# Changes to a nanobody against a BrnT family toxin

The target, a bacterial BrnT family toxin: MYDWDDAKREWTLETRGLDFADMDRFDWESALVANDGRADYGEVRFVAIGLLDGETCVVCYTHRGAGIRIISLRKASRKERNLYHGT

The starting nanobody (numbered sequentially, not by an antibody scheme): QVQLVESGGGSVQAGGSLRLSCAASGRTDTLVVMAWFRQAPGKERENVAVIKSPIDITYYAESVKGRFTISRDNAKNTVYLQMNSLKPEDTAVYYCAAADDYSGKPLRTSDYDYWGQGTQVTVSS

Co-folded model of the target and the binder:
């Protein structure tokens, strides 16, 4: 279901302590999801704010066939946590 | 920029089945949620079923759980509502709706940006 660039996964784990491989525990049920309106050549991207192991995280993703390609994963900013919890 | 067209409505006797289709066209690749709503005469438009991307999470109104199924065919940009065990109370105009964002359970009409024209479903006793 999920794929990613391996170098980006390794960088994210080393620098942020977050692993793309943990995305099967992301709480899509309660997430906020939107199309990322910023231009990006050749693909449509999405941003989701939601819980990963109790931590509010932001994932950027795109579709790859029936699968989901993870582009980035980070902890939410204070503004993003406030947006998520105020729903 | 997104157009939604419903089809498959009609008249059926109680206990029967119908399958509604909602064909989406335009910039459909930005959509993250689609839903069916219905409106009976003299009533407010109400949510029937929701399907959310990317992992196809579904919700159903309590009155239709176990009888209706929402599904998606991404190759055809089409969302379906399979309606089984129909009751006279299901008589309504059925609307397809879509949006390019959502939070939690998008059950309100204000959660949706794009709407179809509706298709009539009539269930007789």
């Amino acid at each position: 279901m999920y794929d990613w660039d391996d170098a980006k996964r390794e960088w994210t784990l080393e620098t942020r302590g977050l692993d793309f491989a943990d995305m099967d525990r992301f709480d899509w049920e309660s997430a906020l999801v939107a199309n990322d309106g910023r231009a990006d050549y050749g693909e449509v991207r999405f941003v989701a704010i939601g819980l990963l192991d109790g931590e509010t995280c932001v994932v950027c993703y795109t579709h790859r066939g029936a699968g989901i390609r993870i582009i980035s994963l980070r902890k939410a900013s204070r503004k993003e946590r406030n947006l998520y919890h105020g729903t | 920029q997104v157009q939604l067209v419903e089809s498959g409505g009609g008249s059926v006797q109680a206990g029967g089945s119908l399958r509604l289709s909602c064909a989406a066209s335009g910039r459909t690749d930005t959509l993250v949620v689609m839903a069916w709503f219905r409106q009976a005469p003299g009533k407010e438009r109400e949510n029937v079923a929701v399907i959310k991307s990317p992992i196809d999470i579904t919700y159903y109104a309590e009155s239709v759980k176990g009888r209706f199924t929402i599904s998606r065919d991404n190759a055809k940009n089409t969302v379906y509502l399979q309606m089984n065990s129909l009751k006279p109370e299901d008589t309504a105009v059925y609307y397809c709706a879509a949006a390019d964002d959502y939070s939690g359970k998008p059950l309100r009409t204000s959660d949706y940006d794009y709407w179809g024209q509706g298709t009539q479903v009539t269930v007789s006793s």

All structures and binding effects here came from computation, and none was measured.

## Y59N

According to the structural model, Y59N left binding essentially unaffected, so the starting design remained the reference, the best design so far. Tyr59 in the binder's CDR2 had rested against target Glu29 and hydrogen bonded to its side chain and backbone. The shorter Asn kept no consistent contact, which suggests those interactions contributed little.

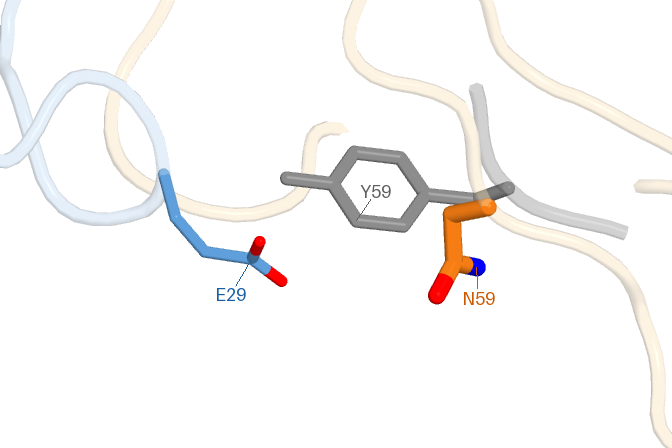
Y59N beside target Glu29, with the old side chain in gray, the new one in orange and the target's residues in blue. Here and below, any dashes link polar atoms that lie close in one sampled model; only those that persist from model to model count as bonds in the text.

## S103K

The way I see it, S103K was a predicted gain for binding, and it entered the reference. Ser103 in CDR3 had touched only target Leu32. Lys kept that contact and reached Tyr84 in a target helix, lying against it and hydrogen bonding to its backbone. Lysine's long hydrocarbon stem can cover nonpolar surface while its amine meets a carbonyl, which probably explains the benefit.

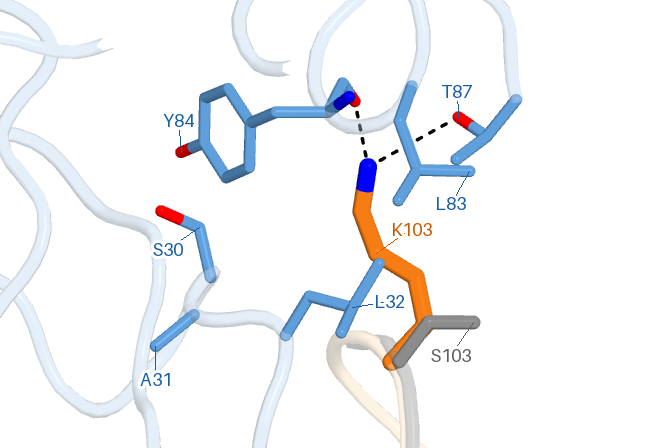
S103K with target Ser30, Ala31, Leu32, Leu83, Tyr84 and Thr87.

## D29Y

The computed binding verdict for D29Y was steady, and the change was not kept. Binder Asp29 in CDR1 sat against Val44 in a target loop, and Tyr did the same. The larger ring found no new partner, so it apparently had little to add.

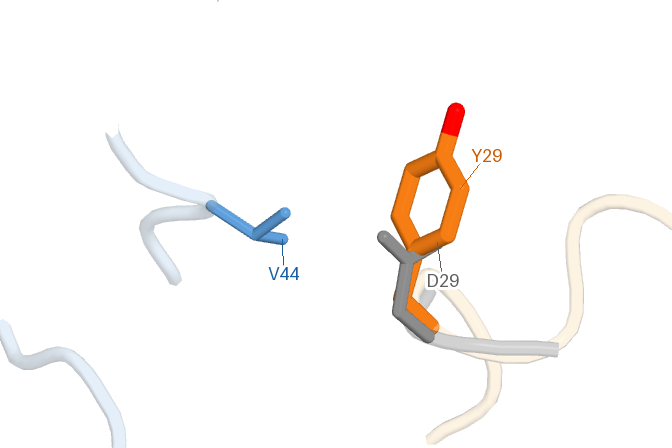
D29Y next to target Val44.

## I55M

In the structural model, I55M increased binding and was carried forward. In the reference, Ile55 of CDR2 contacted only target Trp28, whereas Met also reached Tyr2 and Ile68. An unbranched, flexible side chain plausibly fitted this hydrophobic patch better. Binder Tyr59 also regained its hydrogen bond to the backbone of target Glu29.

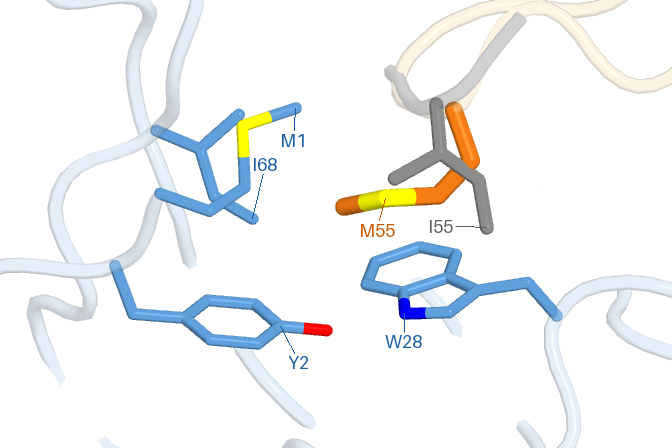
I55M among target Met1, Tyr2, Trp28 and Ile68.

## D100L

As I read the prediction, D100L was a non-event for binding, so Asp stayed. Asp100 in CDR3 had shared a main-chain hydrogen bond with target Asn35, while Leu only grazed Val33, Ala34 and Asn35. Binder Thr30 traded its packing on Asn35 for a backbone hydrogen bond to it, perhaps compensating. Binder Tyr59 lost its contacts with target Glu29.

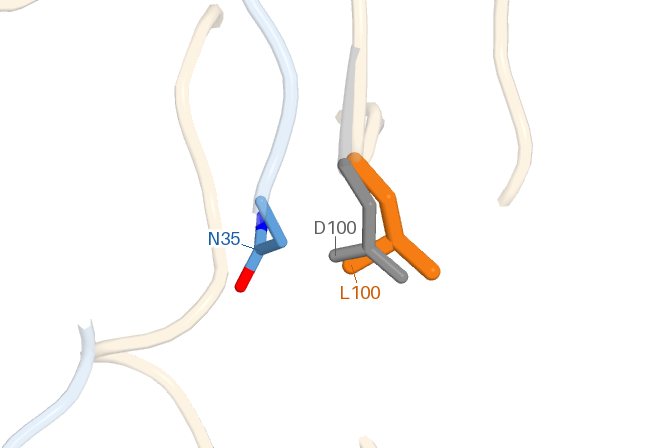
D100L beside target Asn35.

## I57L, Y59S and Y102K

With I57L, Y59S and Y102K together, the modelled verdict was much worse binding, and the variant was dropped. In CDR2, Leu57 touched target Trp28 and Glu29 just as Ile had, while Ser59 let go of Glu29. In CDR3, Lys102 preserved the main-chain hydrogen bond to target Val33 but lost the tyrosine's packing against it.

Binder Lys52 also shifted from the target's Glu29 backbone to Ala31 and Val33, and binder Lys103 lost a hydrogen bond to the target's Leu83 backbone. Since Y59N had been tolerated, I suspect the missing ring at 102, though this variant did not isolate it.

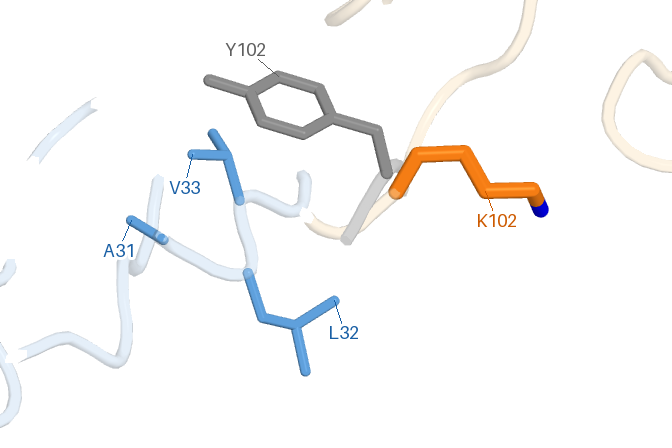
Y102K with target Ala31, Leu32 and Val33.

## L31K, I57L and D101S

According to the model, L31K, I57L and D101S together increased binding, and all three joined the reference. Binder position 31 in CDR1 had no persistent contact as either Leu or Lys. Leu57 retained target Trp28 and Glu29, and Ser101 in CDR3 touched target Ala34 as Asp had. Binder Tyr59 lost its hold on target Glu29.

These contacts do not explain the gain, and no single change can take the credit. The result did suggest that Leu57 was not the main problem in the previous variant.

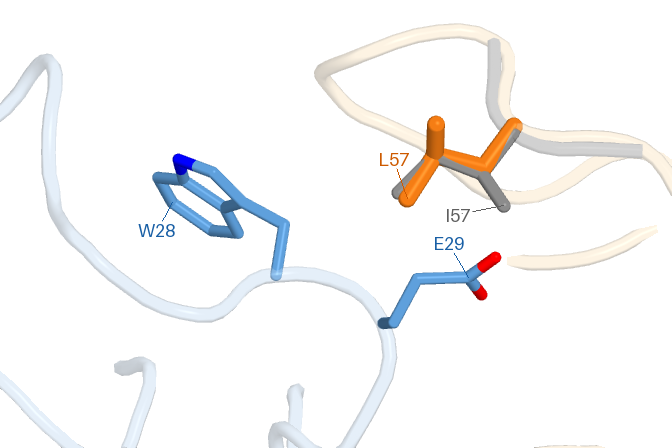
I57L against target Trp28 and Glu29.

## P54A

To my eye, P54A was a predicted loss for binding, so Pro stayed. Pro54 in CDR2 had nestled against target Trp28, Tyr61 and Ile68, and Ala reached only Trp28. A new contact between binder Val32 and target Ala34 did not make up for it. Proline probably both filled this hydrophobic site and held the loop in shape.

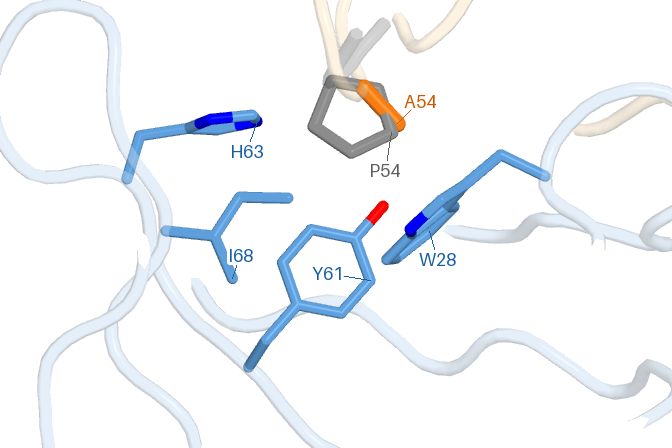
P54A with target Trp28, Tyr61, His63 and Ile68.

## S101R

The predicted verdict on S101R was no real difference, and the reference stood. Like binder Ser101, Arg simply touched Ala34 on a target strand. Its extra length and positive charge found no additional partner.

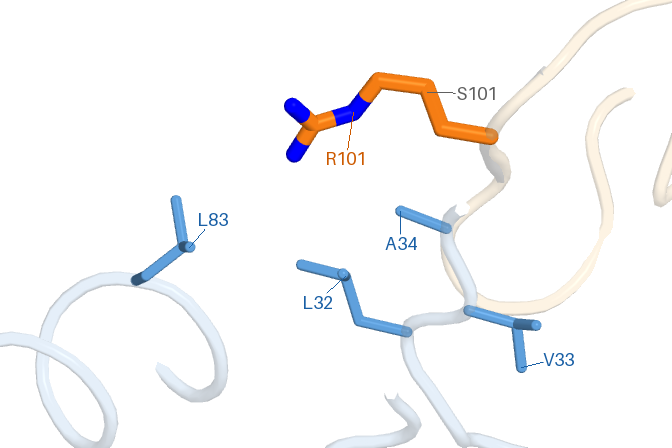
S101R near target Leu32, Val33, Ala34 and Leu83.

## G104S

The model had G104S leaving binding about where it was, so Gly was retained. Gly104 in CDR3 made a main-chain hydrogen bond with target Ala31. Ser preserved it and added a contact with target Ser30. The backbone bond seems to have mattered more than the small side chain.

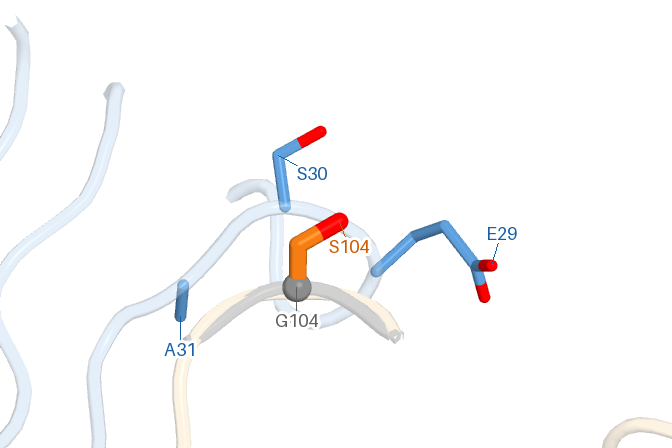
G104S alongside target Glu29, Ser30 and Ala31.

## R27S, P54V and G104P

I read R27S, P54V and G104P together as a large loss in predicted binding, and none was kept. Ser27 in CDR1 gave up the arginine's faint contact with target Val44. Val54, like Ala before it, held target Trp28 but missed Tyr61 and Ile68. Pro104 touched target Ser30 but lost the main-chain bond to Ala31, consistent with proline having no amide hydrogen to donate.

Binder Lys52 also lost its bond to target Glu29, and binder Lys103 came off target Leu32. Disturbing CDR2 and CDR3 at once was the likely cause, but the blame cannot be divided.

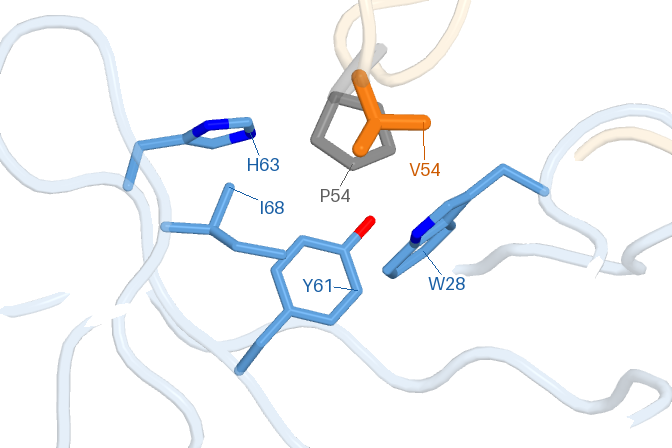
P54V with target Trp28, Tyr61, His63 and Ile68.

## S53R

For S53R, the computed verdict was steady binding, and Ser stayed. Ser53 in CDR2 had only brushed target Val33, Tyr61 and His63. Arg lay against His63 and hydrogen bonded to it. The cost of desolvating and ordering a long, charged side chain may have cancelled that benefit.

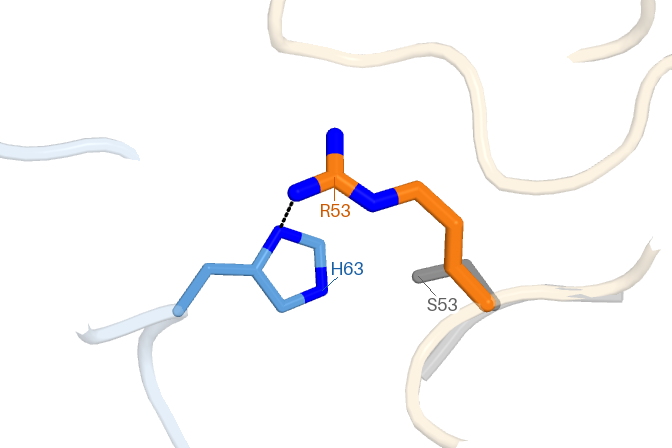
S53R beside target His63.

## M55Y

According to the structural model, M55Y decreased binding, so Met remained. Tyr at binder position 55 kept the contacts with target Tyr2, Trp28 and Ile68, and even added a hydrogen bond to the target's Met1 backbone. The contacts alone do not account for the loss. Perhaps a rigid ring, like the branched Ile earlier, conformed to this patch less well than Met.

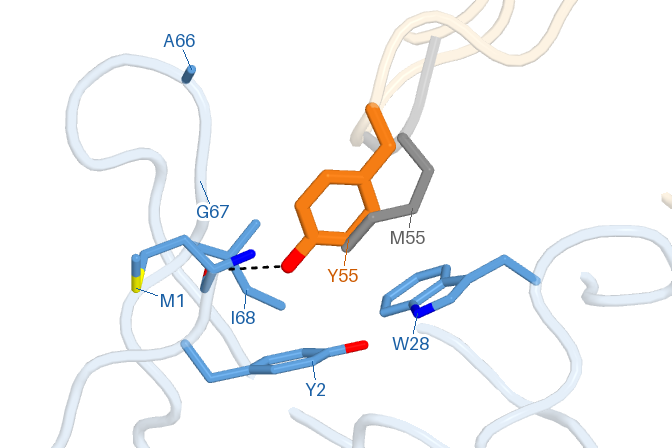
M55Y among target Met1, Tyr2, Trp28, Ala66, Gly67 and Ile68.

## K52H, S53I and Y102W

The way I see it, K52H, S53I and Y102W together were a major predicted loss, and the variant was discarded. His52 lost the lysine's hydrogen bond to the target's Glu29 backbone, and Ile53 merely skimmed target His63. Trp102 kept both interactions with target Val33 and spread onto Trp28 and Ala31.

Meanwhile, binder Pro54 slid from target Trp28 toward His63, binder Met55 left target Tyr2, and binder Lys103 lost its bond to target Leu83 while picking up Thr87. The bulky indole may have crowded CDR2, although the missing Lys52 was an equally plausible cause.

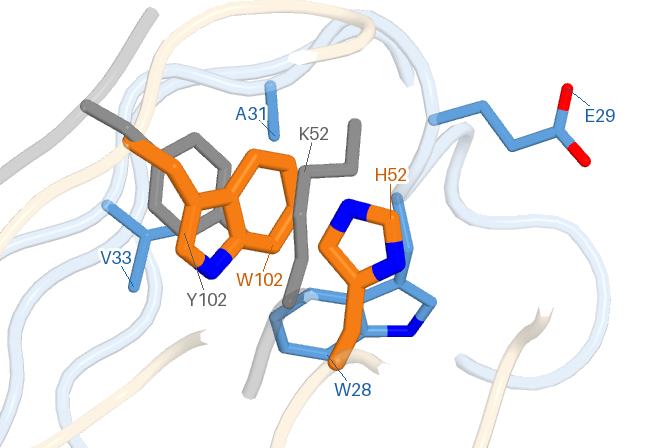
Y102W and K52H with target Trp28, Glu29, Ala31 and Val33.

## S101F

The modelled verdict for S101F was about level, and the change was not adopted. Phe at binder position 101 exchanged the serine's contact with target Ala34 for one with Leu32. That looked like an even trade along the same strand.

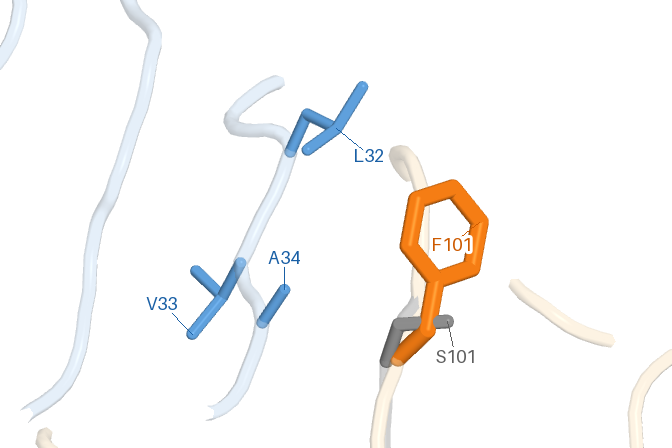
S101F by target Leu32, Val33 and Ala34.

## K52V

In the structural model, K52V sharply decreased binding, so Lys stayed. Lys52 in CDR2 had hydrogen bonded to the backbone of target Glu29. Valine is short and has no side-chain donor, and it made no lasting contact. With no other change involved, this was the clearest evidence that Lys52 was an anchor, and losing it may have been enough to sink the K52H combination too.

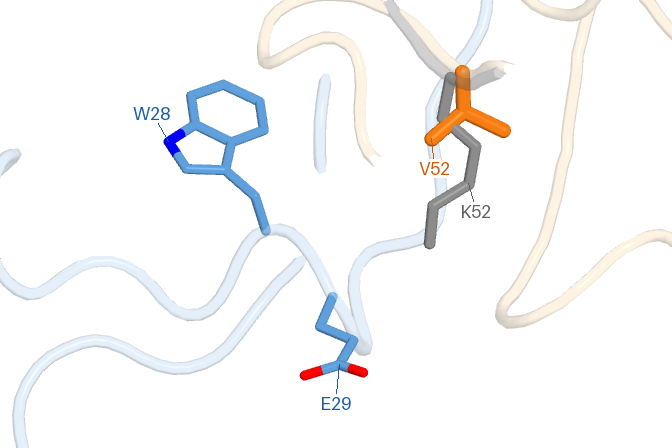
K52V near target Trp28 and Glu29.

## S53V, P54L and Y102G

As I see it, S53V, P54L and Y102G together were a heavy loss for predicted binding, and the reference was unchanged. Val53 just grazed target His63, and Leu54 held target Trp28 and Tyr61 but missed Ile68. Gly102 kept the main-chain bond to target Val33 but had no side chain to cover it.

Binder Met55 also lost target Tyr2, and binder Lys103 lost its bond to target Leu83. Poorer packing at both 54 and 102 would fit the earlier variants, though the effects were not separated.

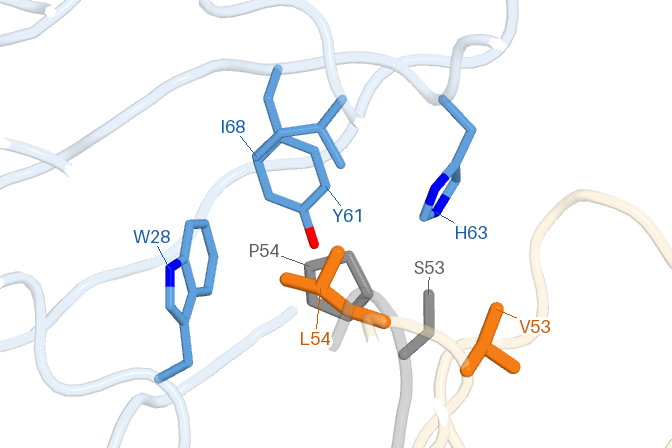
P54L and S53V with target Trp28, Tyr61, His63 and Ile68.

## S101I

Computed binding held steady with S101I, and Ser was kept. Ile at binder position 101 touched target Leu32 as well as Ala34. After similar results with Arg and Phe, this position appeared largely indifferent to its side chain.

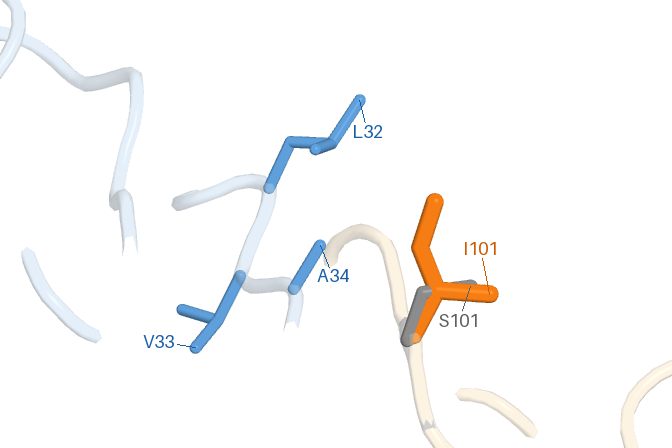
S101I against target Leu32, Val33 and Ala34.

## R27E, D29V and S101M

According to the model, R27E, D29V and S101M together decreased binding, and they were not carried forward. Binder Glu27 and Val29 both lost touch with target Val44, while Met101 contacted target Leu32 and Ala34, as Ile had.

CDR1 rearranged, with its Thr28 taking over target Val44, its Lys31 meeting target Phe46 and His63, and its Thr30 leaving target Asn35. Binder Lys103 again lost its bond to target Leu83. Given the tolerance at 101, the CDR1 changes were the likelier cause, but neither was tried alone.

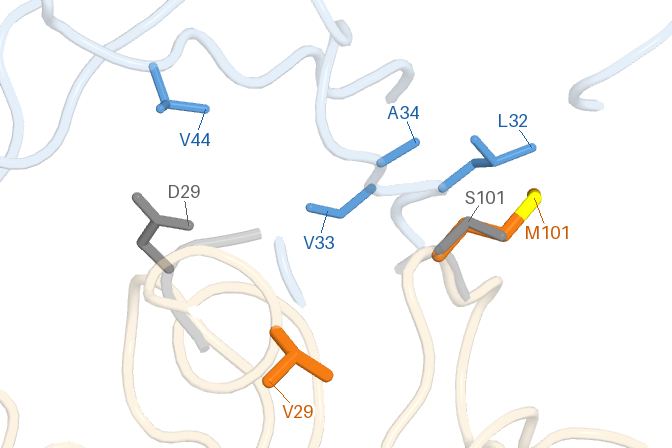
S101M and D29V with target Leu32, Val33, Ala34 and Val44.

## The final design

The best design carried L31K, I55M, I57L, D101S and S103K. It was predicted to bind far better than the starting nanobody, with a confidently modelled interface.

Its sequence: QVQLVESGGGSVQAGGSLRLSCAASGRTDTKVVMAWFRQAPGKERENVAVIKSPMDLTYYAESVKGRFTISRDNAKNTVYLQMNSLKPEDTAVYYCAAADSYKGKPLRTSDYDYWGQGTQVTVSS

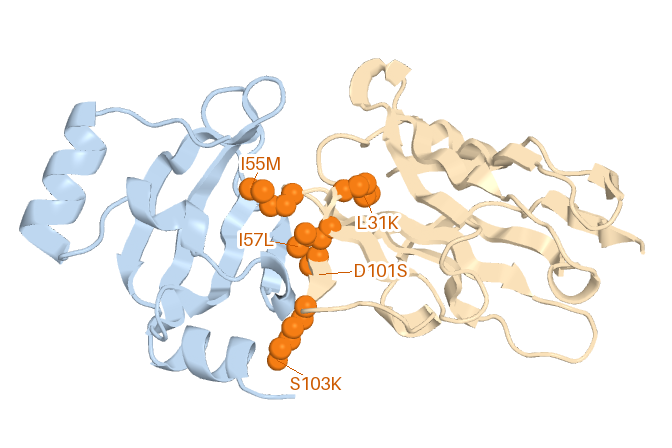
The whole final complex, with the target in pale blue, the binder in pale orange and the side chains that differ from the start as orange spheres.

## What this target wants from a binder

In CDR2, the predictions favored a long hydrogen bond donor, Lys52, reaching the target's Glu29 backbone. Beside it, they favored compact Pro54 and flexible Met55 on the hydrophobic patch formed by target Tyr2, Trp28, Tyr61 and Ile68.

In CDR3, they favored main-chain pairing of binder positions 102 and 104 with target Val33 and Ala31, which Gly and Ser both allowed at 104. Tyr looked safest at 102, although it was only ever replaced in combinations. Position 103 did best with Lys, which in the final model lay across target Leu32 and Tyr84 and hydrogen bonded to the backbones of Leu83, Tyr84 and Gly86.

Binder positions 29, 53, 59, 100 and 101 tolerated the single changes tried, and extra contacts there brought no clear predicted benefit. The predictions argued against removing Lys52, replacing Pro54 or putting Tyr at 55, and less directly against proline at 104 or changing several CDR1 contacts at once.